# Side-chain substitutions in a minibinder for a HEPN domain protein

The target is the SAV-6107-like HEPN domain-containing protein.

Target sequence: MNKPLTEMSEREYFATVRRLRGMFVAGGRLEGLVAFLEGYDQHARRHGGPGLQGWTEWLVARRGAASSLHWRAQVRHIALTTLDGPDLPAEQEELVIDTLFDLLDEYLAERETASTP

Starting binder sequence: ESRMKRLAKKKAKKFLKFYAKHSDAKNPKEFAKFYQGRFDSYFDNLADDNPNGIDDFVDIMRLMLQLTGYENNPKLVKEVKKIEKELRAAQ

The two are predicted to dock like this:
């Protein structure tokens, strides 16, 4: 990590969060990562940044099915084809976490392209 | 558990003791205890065959310094570099 967190792009930052997720949330657990991202989004929007504006809609469009469920359910369905359920076995939770960061990076990359003149 | 993972855990404990001694935080032992929990979280999530093992461990030490506002503390920065050198020499 040769760069301060404050100098990273959003994609670089979330790659760091993904790689070192146990340092950012207890146990690196999916539930903690969801809360972390919601806090990130609220703080950014309160201070003029985009945060995760459009993220839920982007996920719904990618699934191809209308849904009013929280974006965590959208990610879970993409990874496991299920929308609801209790705590996941460790292997399934890890797959959902990997899917989350893959999708987040794709969303951010598309957002960067859309904002380029 | 791999030899390098066990060594990294030992160095993590050493680093947190050094941090507790050389930080000017009001409650350095409580900060070290909190970050012992975060380091334990990191190691619990680490696959035994992690190809980036030393780099990741150096990065969690640097991340801790940034999150606690000590990224420019010369004694702590030097200790991170010392630990990195020790880990690479043992590889």
């Amino acid at each position: 990590m040769n760069k301060p967190l404050t100098e990273m792009s959003e994609r670089e930052y979330f790659a760091t969060v993904r790689r070192l997720r146990g340092m950012f949330v207890a146990g690196g657990r999916l539930e903690g990562l969801v809360a972390f991202l919601e806090g990130y989004d609220q703080h950014a929007r309160r201070h003029g940044g985009p945060g995760l504006q459009g993220w839920t809609e982007w996920l719904v469009a990618r699934r191809g099915a209308a849904s009013s469920l929280h974006w965590r359910a959208q990610v879970r369905h993409i990874a496991l084809t299920t929308l609801d359920g209790p705590d996941l076995p460790a292997e399934q939770e890890e797959l959902v976490i990997d899917t989350l960061f893959d999708l987040l990076d794709e969303y951010l990359a598309e957002r960067e392209t859309a904002s380029t003149p | 558990e791999s030899r390098m993972k066990r060594l990294a855990k030992k160095k993590a404990k050493k680093f947190l003791k050094f941090y507790a001694k050389h930080s000017d935080a009001k409650n350095p032992k409580e900060f070290a205890k909190f970050y012992q929990g975060r380091f334990d979280s990191y190691f619990d999530n680490l696959a035994d065959d992690n190809p980036n093992g030393i780099d990741d461990f150096v990065d969690i030490m640097r991340l801790m310094l940034q999150l606690t506002g000590y990224e420019n503390n010369p004694k702590l920065v030097k200790e991170v570099k010392k630990i990195e050198k020790e880990l690479r020499a043992a590889q």

All structures and outcomes described here come from computation, and none has been measured in an experiment.

## 1. R to Y at position 62

The first design substitutes Y for R62, a residue in the binder's helix 3 that only grazes target M1 and N2. The substitution is predicted to be neutral, so the starting design remains the current lead. Y62 rests against target M1 and binder Y42 meets target M23, while binder L63 loses M1. These changes may cancel out.

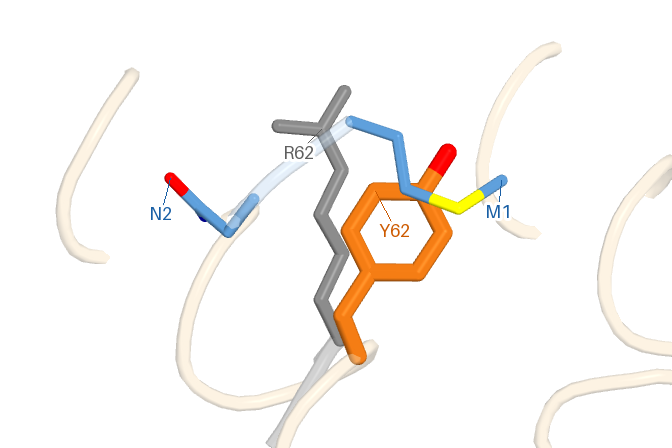
R to Y at position 62, with the old side chain gray, the new one orange, and target M1 and N2 blue. The close-ups each come from a single predicted structure, whose polar contacts are dashed; the text follows the consensus of the predictions, so the two can differ.

## 2. Y to F at position 42

Binder Y42, in helix 2, has only glancing contact with target L20 and G22. Replacing it with F brings no predicted change and is not carried forward. The ring still only brushes L20, although binder S41 gains contact with target G27. With the ring so little engaged, its hydroxyl probably matters little.

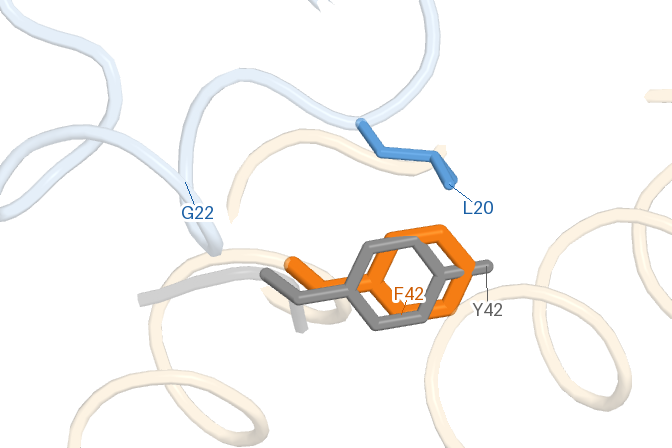
Y to F at position 42, with target L20 and G22.

## 3. I to A at position 60

Binder I60, in helix 3, lies against target L20 and M23. Shortening it to A gives a large predicted gain, and this design becomes the current lead. A60 keeps only M23, but binder Y42 now reaches target L20, binder R38 hydrogen bonds to the backbone of target F24, and binder S41 meets target G27. The smaller side chain probably lets helix 2 settle against the target. A residue can make hydrophobic contacts and still obstruct its neighbours.

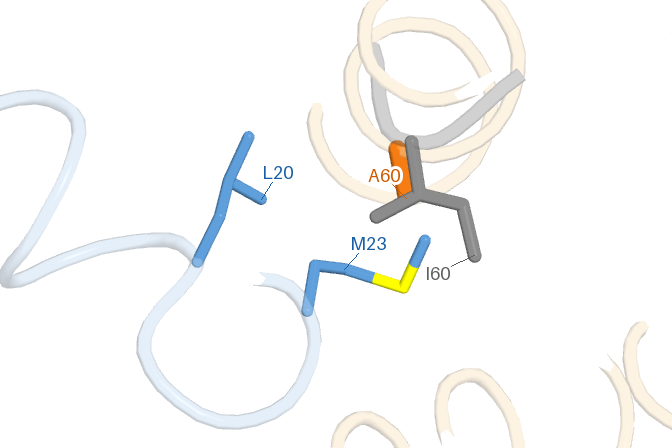
I to A at position 60, beside target L20 and M23.

## 4. F to I at position 39

This design puts I in place of binder F39, whose ring extends from helix 2 to target M23. The result is a large predicted loss. I39 scarcely reaches M23, and binder R38 loses contact with target V25. A shorter side chain that branches near the backbone seems unable to cover the methionine as the ring does.

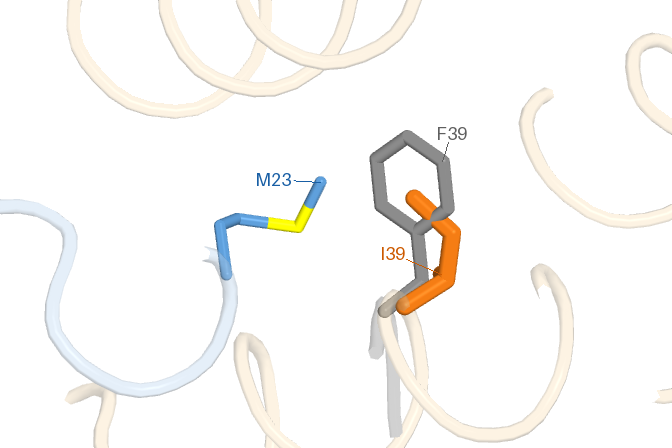
F to I at position 39, with target M23.

## 5. A to L at position 60

Binder A60, which touches target M23, is enlarged to L. The substitution is predicted to be strongly deleterious. L60 reaches both L20 and M23 on the target, but binder Y42 loses M23 and binder N45 loses a hydrogen bond to target R21. As with I, bulk here appears to compromise the fit of helix 2.

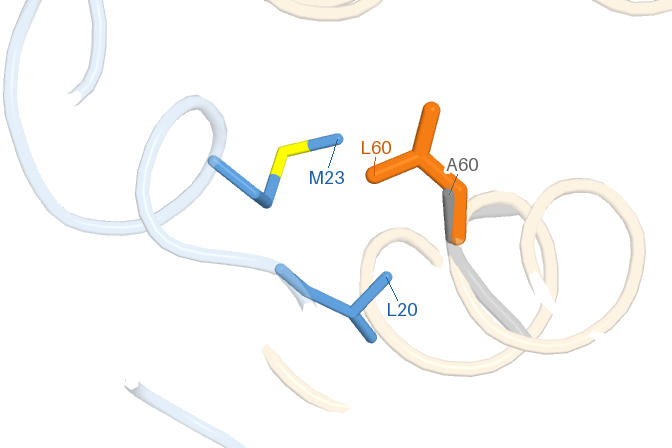
A to L at position 60, near target L20 and M23.

## 6. L to I at position 63

Binder L63, in helix 3, nestles among target M1, L5, L20, M23 and F24. Exchanging it for its isomer I gives a predicted loss. Only L5 and F24 stay in contact, and a new hydrogen bond from binder R62 to target N2 does not compensate. Both side chains are hydrophobic, so shape is the likely cause.

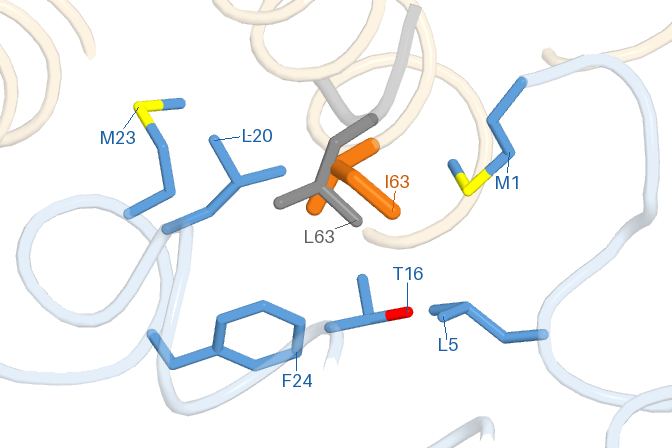
L to I at position 63, among target M1, L5, T16, L20, M23 and F24.

## 7. D to H at position 59

Binder D59, in helix 3, forms a salt bridge with target R19, touches target M1 and hydrogen bonds to the M1 backbone. With H in its place, there is a large predicted loss. H59 keeps the hydrogen bond but loses the salt bridge and the packing against M1, which suggests that the negative charge is important.

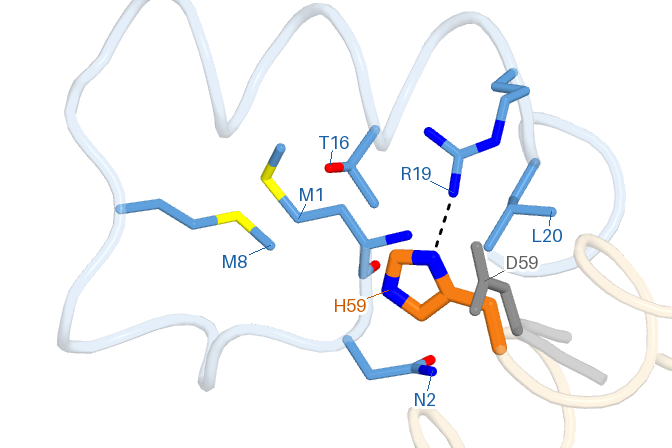
D to H at position 59, with target residues including M1 and R19.

## 8. Y to F at position 42

In the current lead, which carries A60, binder Y42 lies against target L20 and M23. Substituting F is predicted to be beneficial, and the design with both A60 and F42 becomes the current lead. F42 touches the same residues, so the contacts do not explain the gain. Perhaps a ring held against hydrophobic side chains does better without a hydroxyl to desolvate. The same substitution is neutral alongside I60, showing that its effect depends on context.

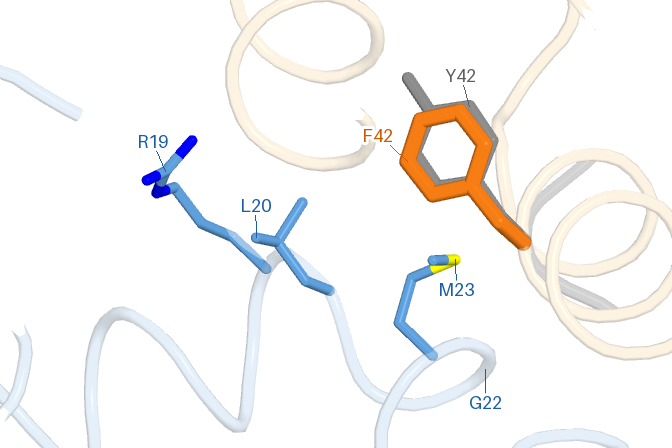
Y to F at position 42, with target R19, L20, G22 and M23.

## 9. D to Y at position 59

Binder D59 now touches target L20 as well as engaging target M1 and R19. Changing it to Y is predicted to be strongly deleterious. Y59 spreads over target N2, M8, T16 and L20 and hydrogen bonds to the backbone of target K3. This broader contact apparently cannot make up for the missing salt bridge, and binder L63 also loses L20.

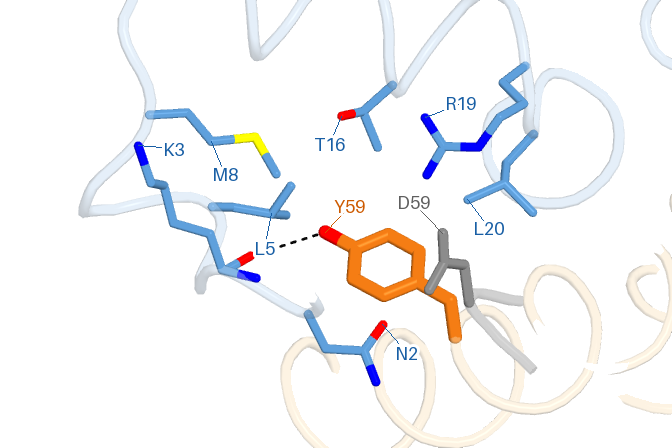
D to Y at position 59, with target residues including K3, M8, R19 and L20.

## 10. L to W at position 63

Here W replaces binder L63 in the hydrophobic patch formed by target M1, L5, L20, M23 and F24. A large predicted loss follows. Despite its size, W63 retains only L5 and F24, while binder Y35 loses target M23 and binder Q66 loses target P4. The indole is probably too bulky to sit where leucine does.

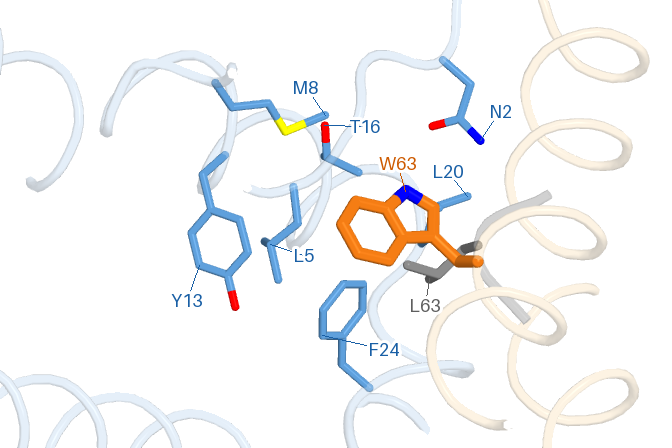
L to W at position 63, with target residues including L5, L20 and F24.

## 11. D to I at position 59

This design exchanges binder D59, the partner of target M1, R19 and L20, for hydrophobic I. The predicted loss is large. I59 touches target N2, T16 and L20 but makes neither the salt bridge nor the backbone hydrogen bond. H, Y and I differ widely in shape, so their shared lack of negative charge is the simplest explanation.

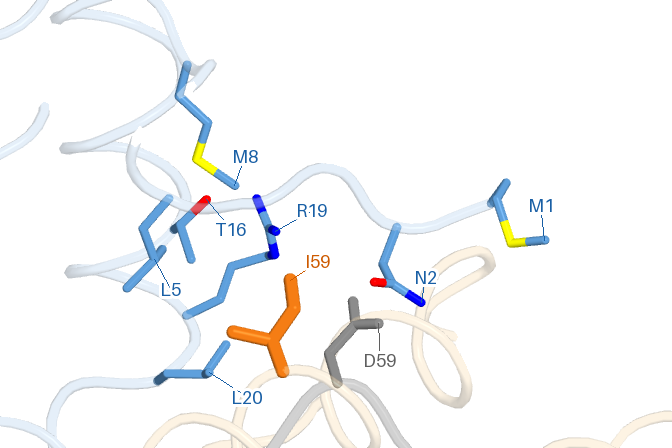
D to I at position 59, with target residues including N2, T16, R19 and L20.

## 12. F to T at position 39

Binder F39, resting against target M23, becomes the small, polar T. This is predicted to be strongly deleterious. T39 hardly touches M23, and binder S41 loses its contacts with target G22 and G27, including the backbone hydrogen bond. The ring may both cover M23 and help position helix 2 along the neighbouring target loop.

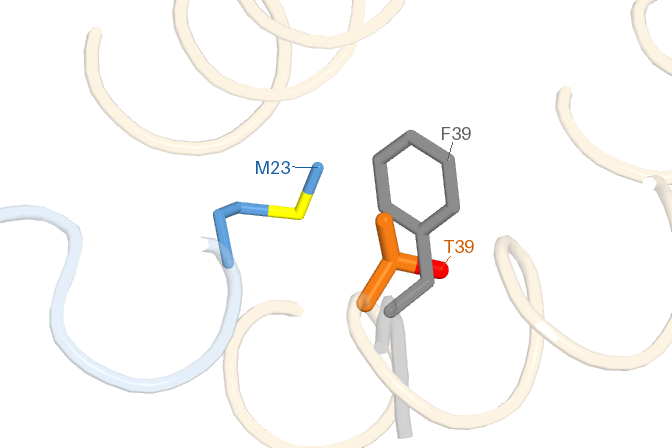
F to T at position 39, beside target M23.

## 13. F to K at position 39

The same binder ring, in contact with target M23, is now replaced by K. The design shows a large predicted loss. K39 finds no lasting contact with the target, binder Y35 leaves M23, and binder R38 loses its hydrogen bonds to the backbone of target M23 and F24. A flexible, charged side chain is probably a poor partner for methionine.

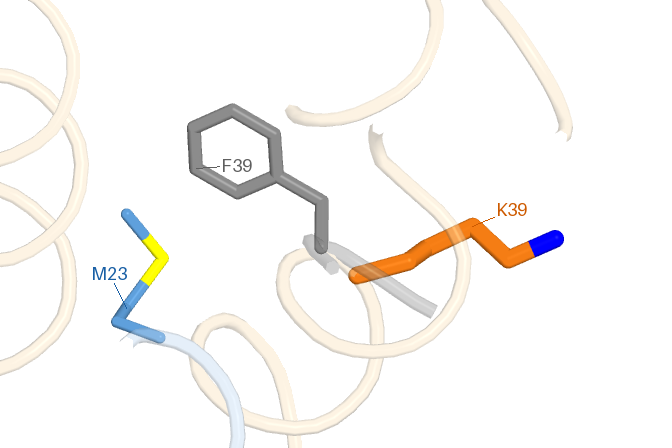
F to K at position 39, shown with target M23.

## 14. S to A at position 41

Binder S41, in helix 2, sits against target G22 and G27 and hydrogen bonds to the G27 backbone. Removing its hydroxyl by substituting A gives a predicted loss. A41 still touches both glycines, but the hydrogen bond disappears, as does that between binder N45 and target R21. The hydroxyl likely helps secure the target loop, where glycine leaves the backbone accessible.

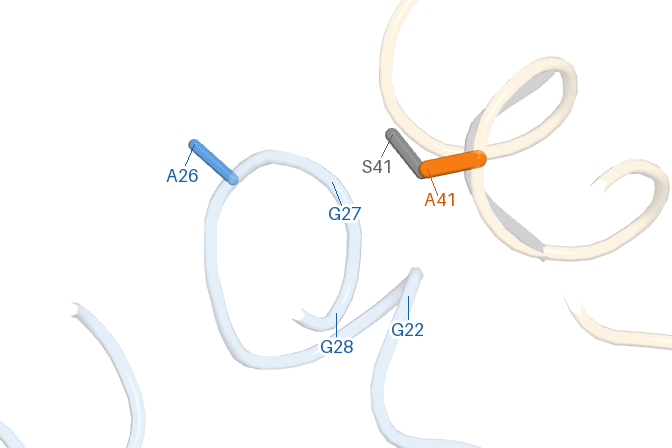
S to A at position 41, with target G22, A26, G27 and G28.

## 15. F to V at position 42

Binder F42 spans target L20 and M23. Reducing it to V is predicted to be strongly deleterious. V42 reaches only M23, and binder N45 loses its hydrogen bonds to target R21 and G27. Valine seems too short to bridge the two hydrophobic side chains, as either aromatic ring can when position 60 is A.

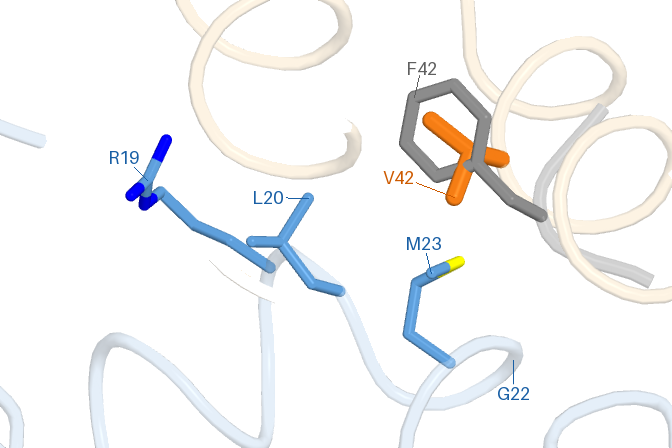
F to V at position 42, near target R19, L20, G22 and M23.

## 16. R to P at position 38

Binder R38, in helix 2, lies along target M23 and V25 and hydrogen bonds to the backbone of target M23 and F24. Substituting P produces a large predicted loss. Only a nonpolar contact with M23 survives. Proline cannot donate hydrogen bonds and may also distort the helix, and this design does not separate the two effects.

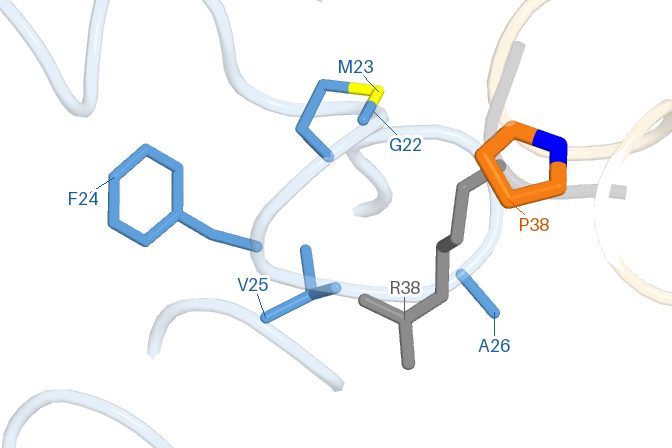
R to P at position 38, with target G22 through A26.

## 17. R to E at position 38

Substituting E reverses the charge of binder R38, which engages target M23, F24 and V25. This is predicted to be strongly deleterious. E38 touches only M23, without hydrogen bonds, and new bonds from binder S41 to the backbone of target G22 and V25 do not compensate. E suits helices, so the likelier common cause with P is the loss of a donor for the backbone carbonyls at the end of the target helix.

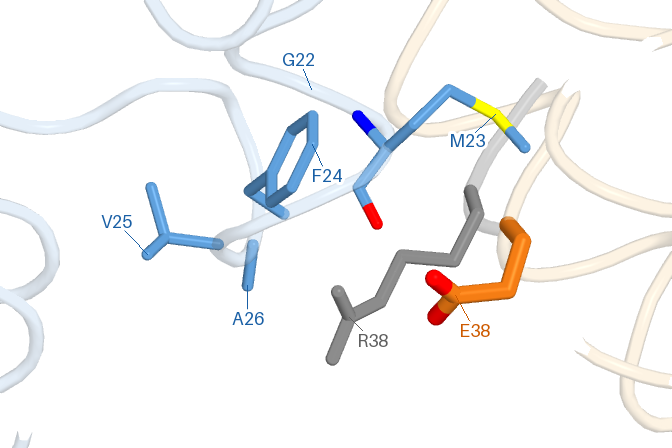
R to E at position 38, beside target G22 through A26.

## 18. A to E at position 60

Binder A60, whose methyl group touches target M23, changes to E. The outcome is a large predicted loss. The binder can no longer be placed reliably on the target, so no new contacts can be described. Plausibly, E adds unwelcome bulk, as I and L do, and also puts a charge against a hydrophobic surface.

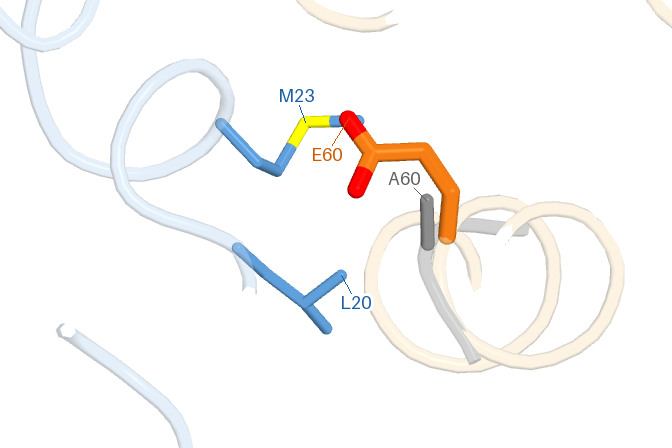
A to E at position 60, with target L20 and M23.

## 19. F to L at position 39

Binder F39, against target M23, is replaced by L. There is a predicted loss, though a smaller one than with I, T or K. L39 keeps contact with M23, but binder Y35 loses it, and binder R38 lets go of target F24 and V25. Leucine appears to reproduce only part of the ring's hydrophobic coverage.

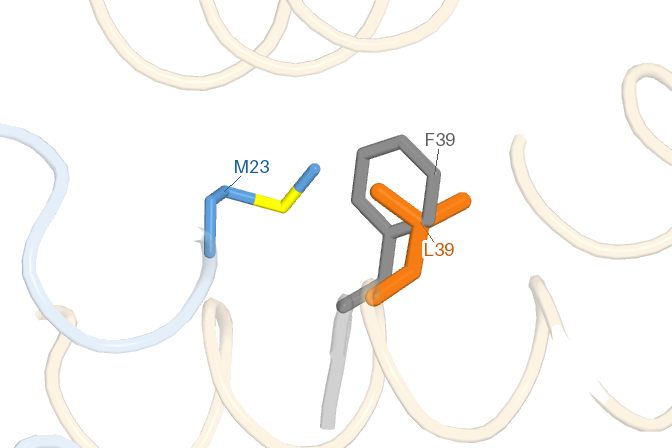
F to L at position 39, near target M23.

## What the predictions favor

The best design overall carries I to A at position 60 and Y to F at position 42, which together give a large predicted gain over the start. Its interface is modelled with confidence.

Final binder sequence: ESRMKRLAKKKAKKFLKFYAKHSDAKNPKEFAKFYQGRFDSFFDNLADDNPNGIDDFVDAMRLMLQLTGYENNPKLVKEVKKIEKELRAAQ

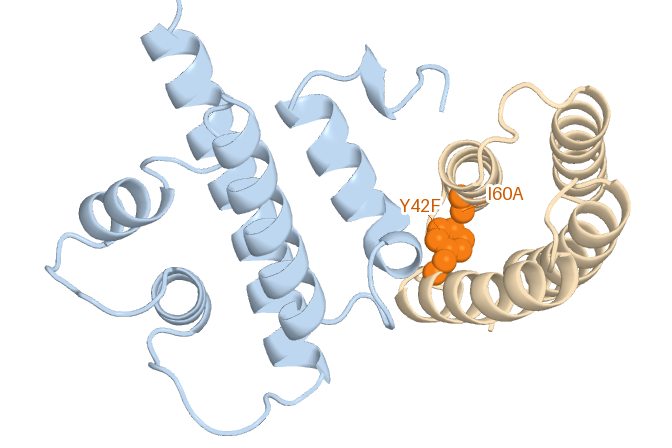
The whole final complex, with the target pale blue, the binder pale orange and the side chains that differ from the start as orange spheres.

The predictions favor a closely fitted hydrophobic surface around target L20, M23 and F24. On the binder, this means F at positions 39 and 42, L at 63, and a small A at 60, which seems to leave room for the others.

Around that patch, they favor specific polar partners: binder D59 for the charge of target R19, binder R38 for the backbone of target M23 and F24, and binder S41 for the backbone of target G27. Binder Y35, N45, D56 and Q66 also make modelled contacts, but their preferences are untested.

The predictions argue against bulk or charge at position 60, I or W at 63, non-aromatic replacements at 39 and 42, and removal of the acid at 59 or the hydrogen bond donors at 38 and 41.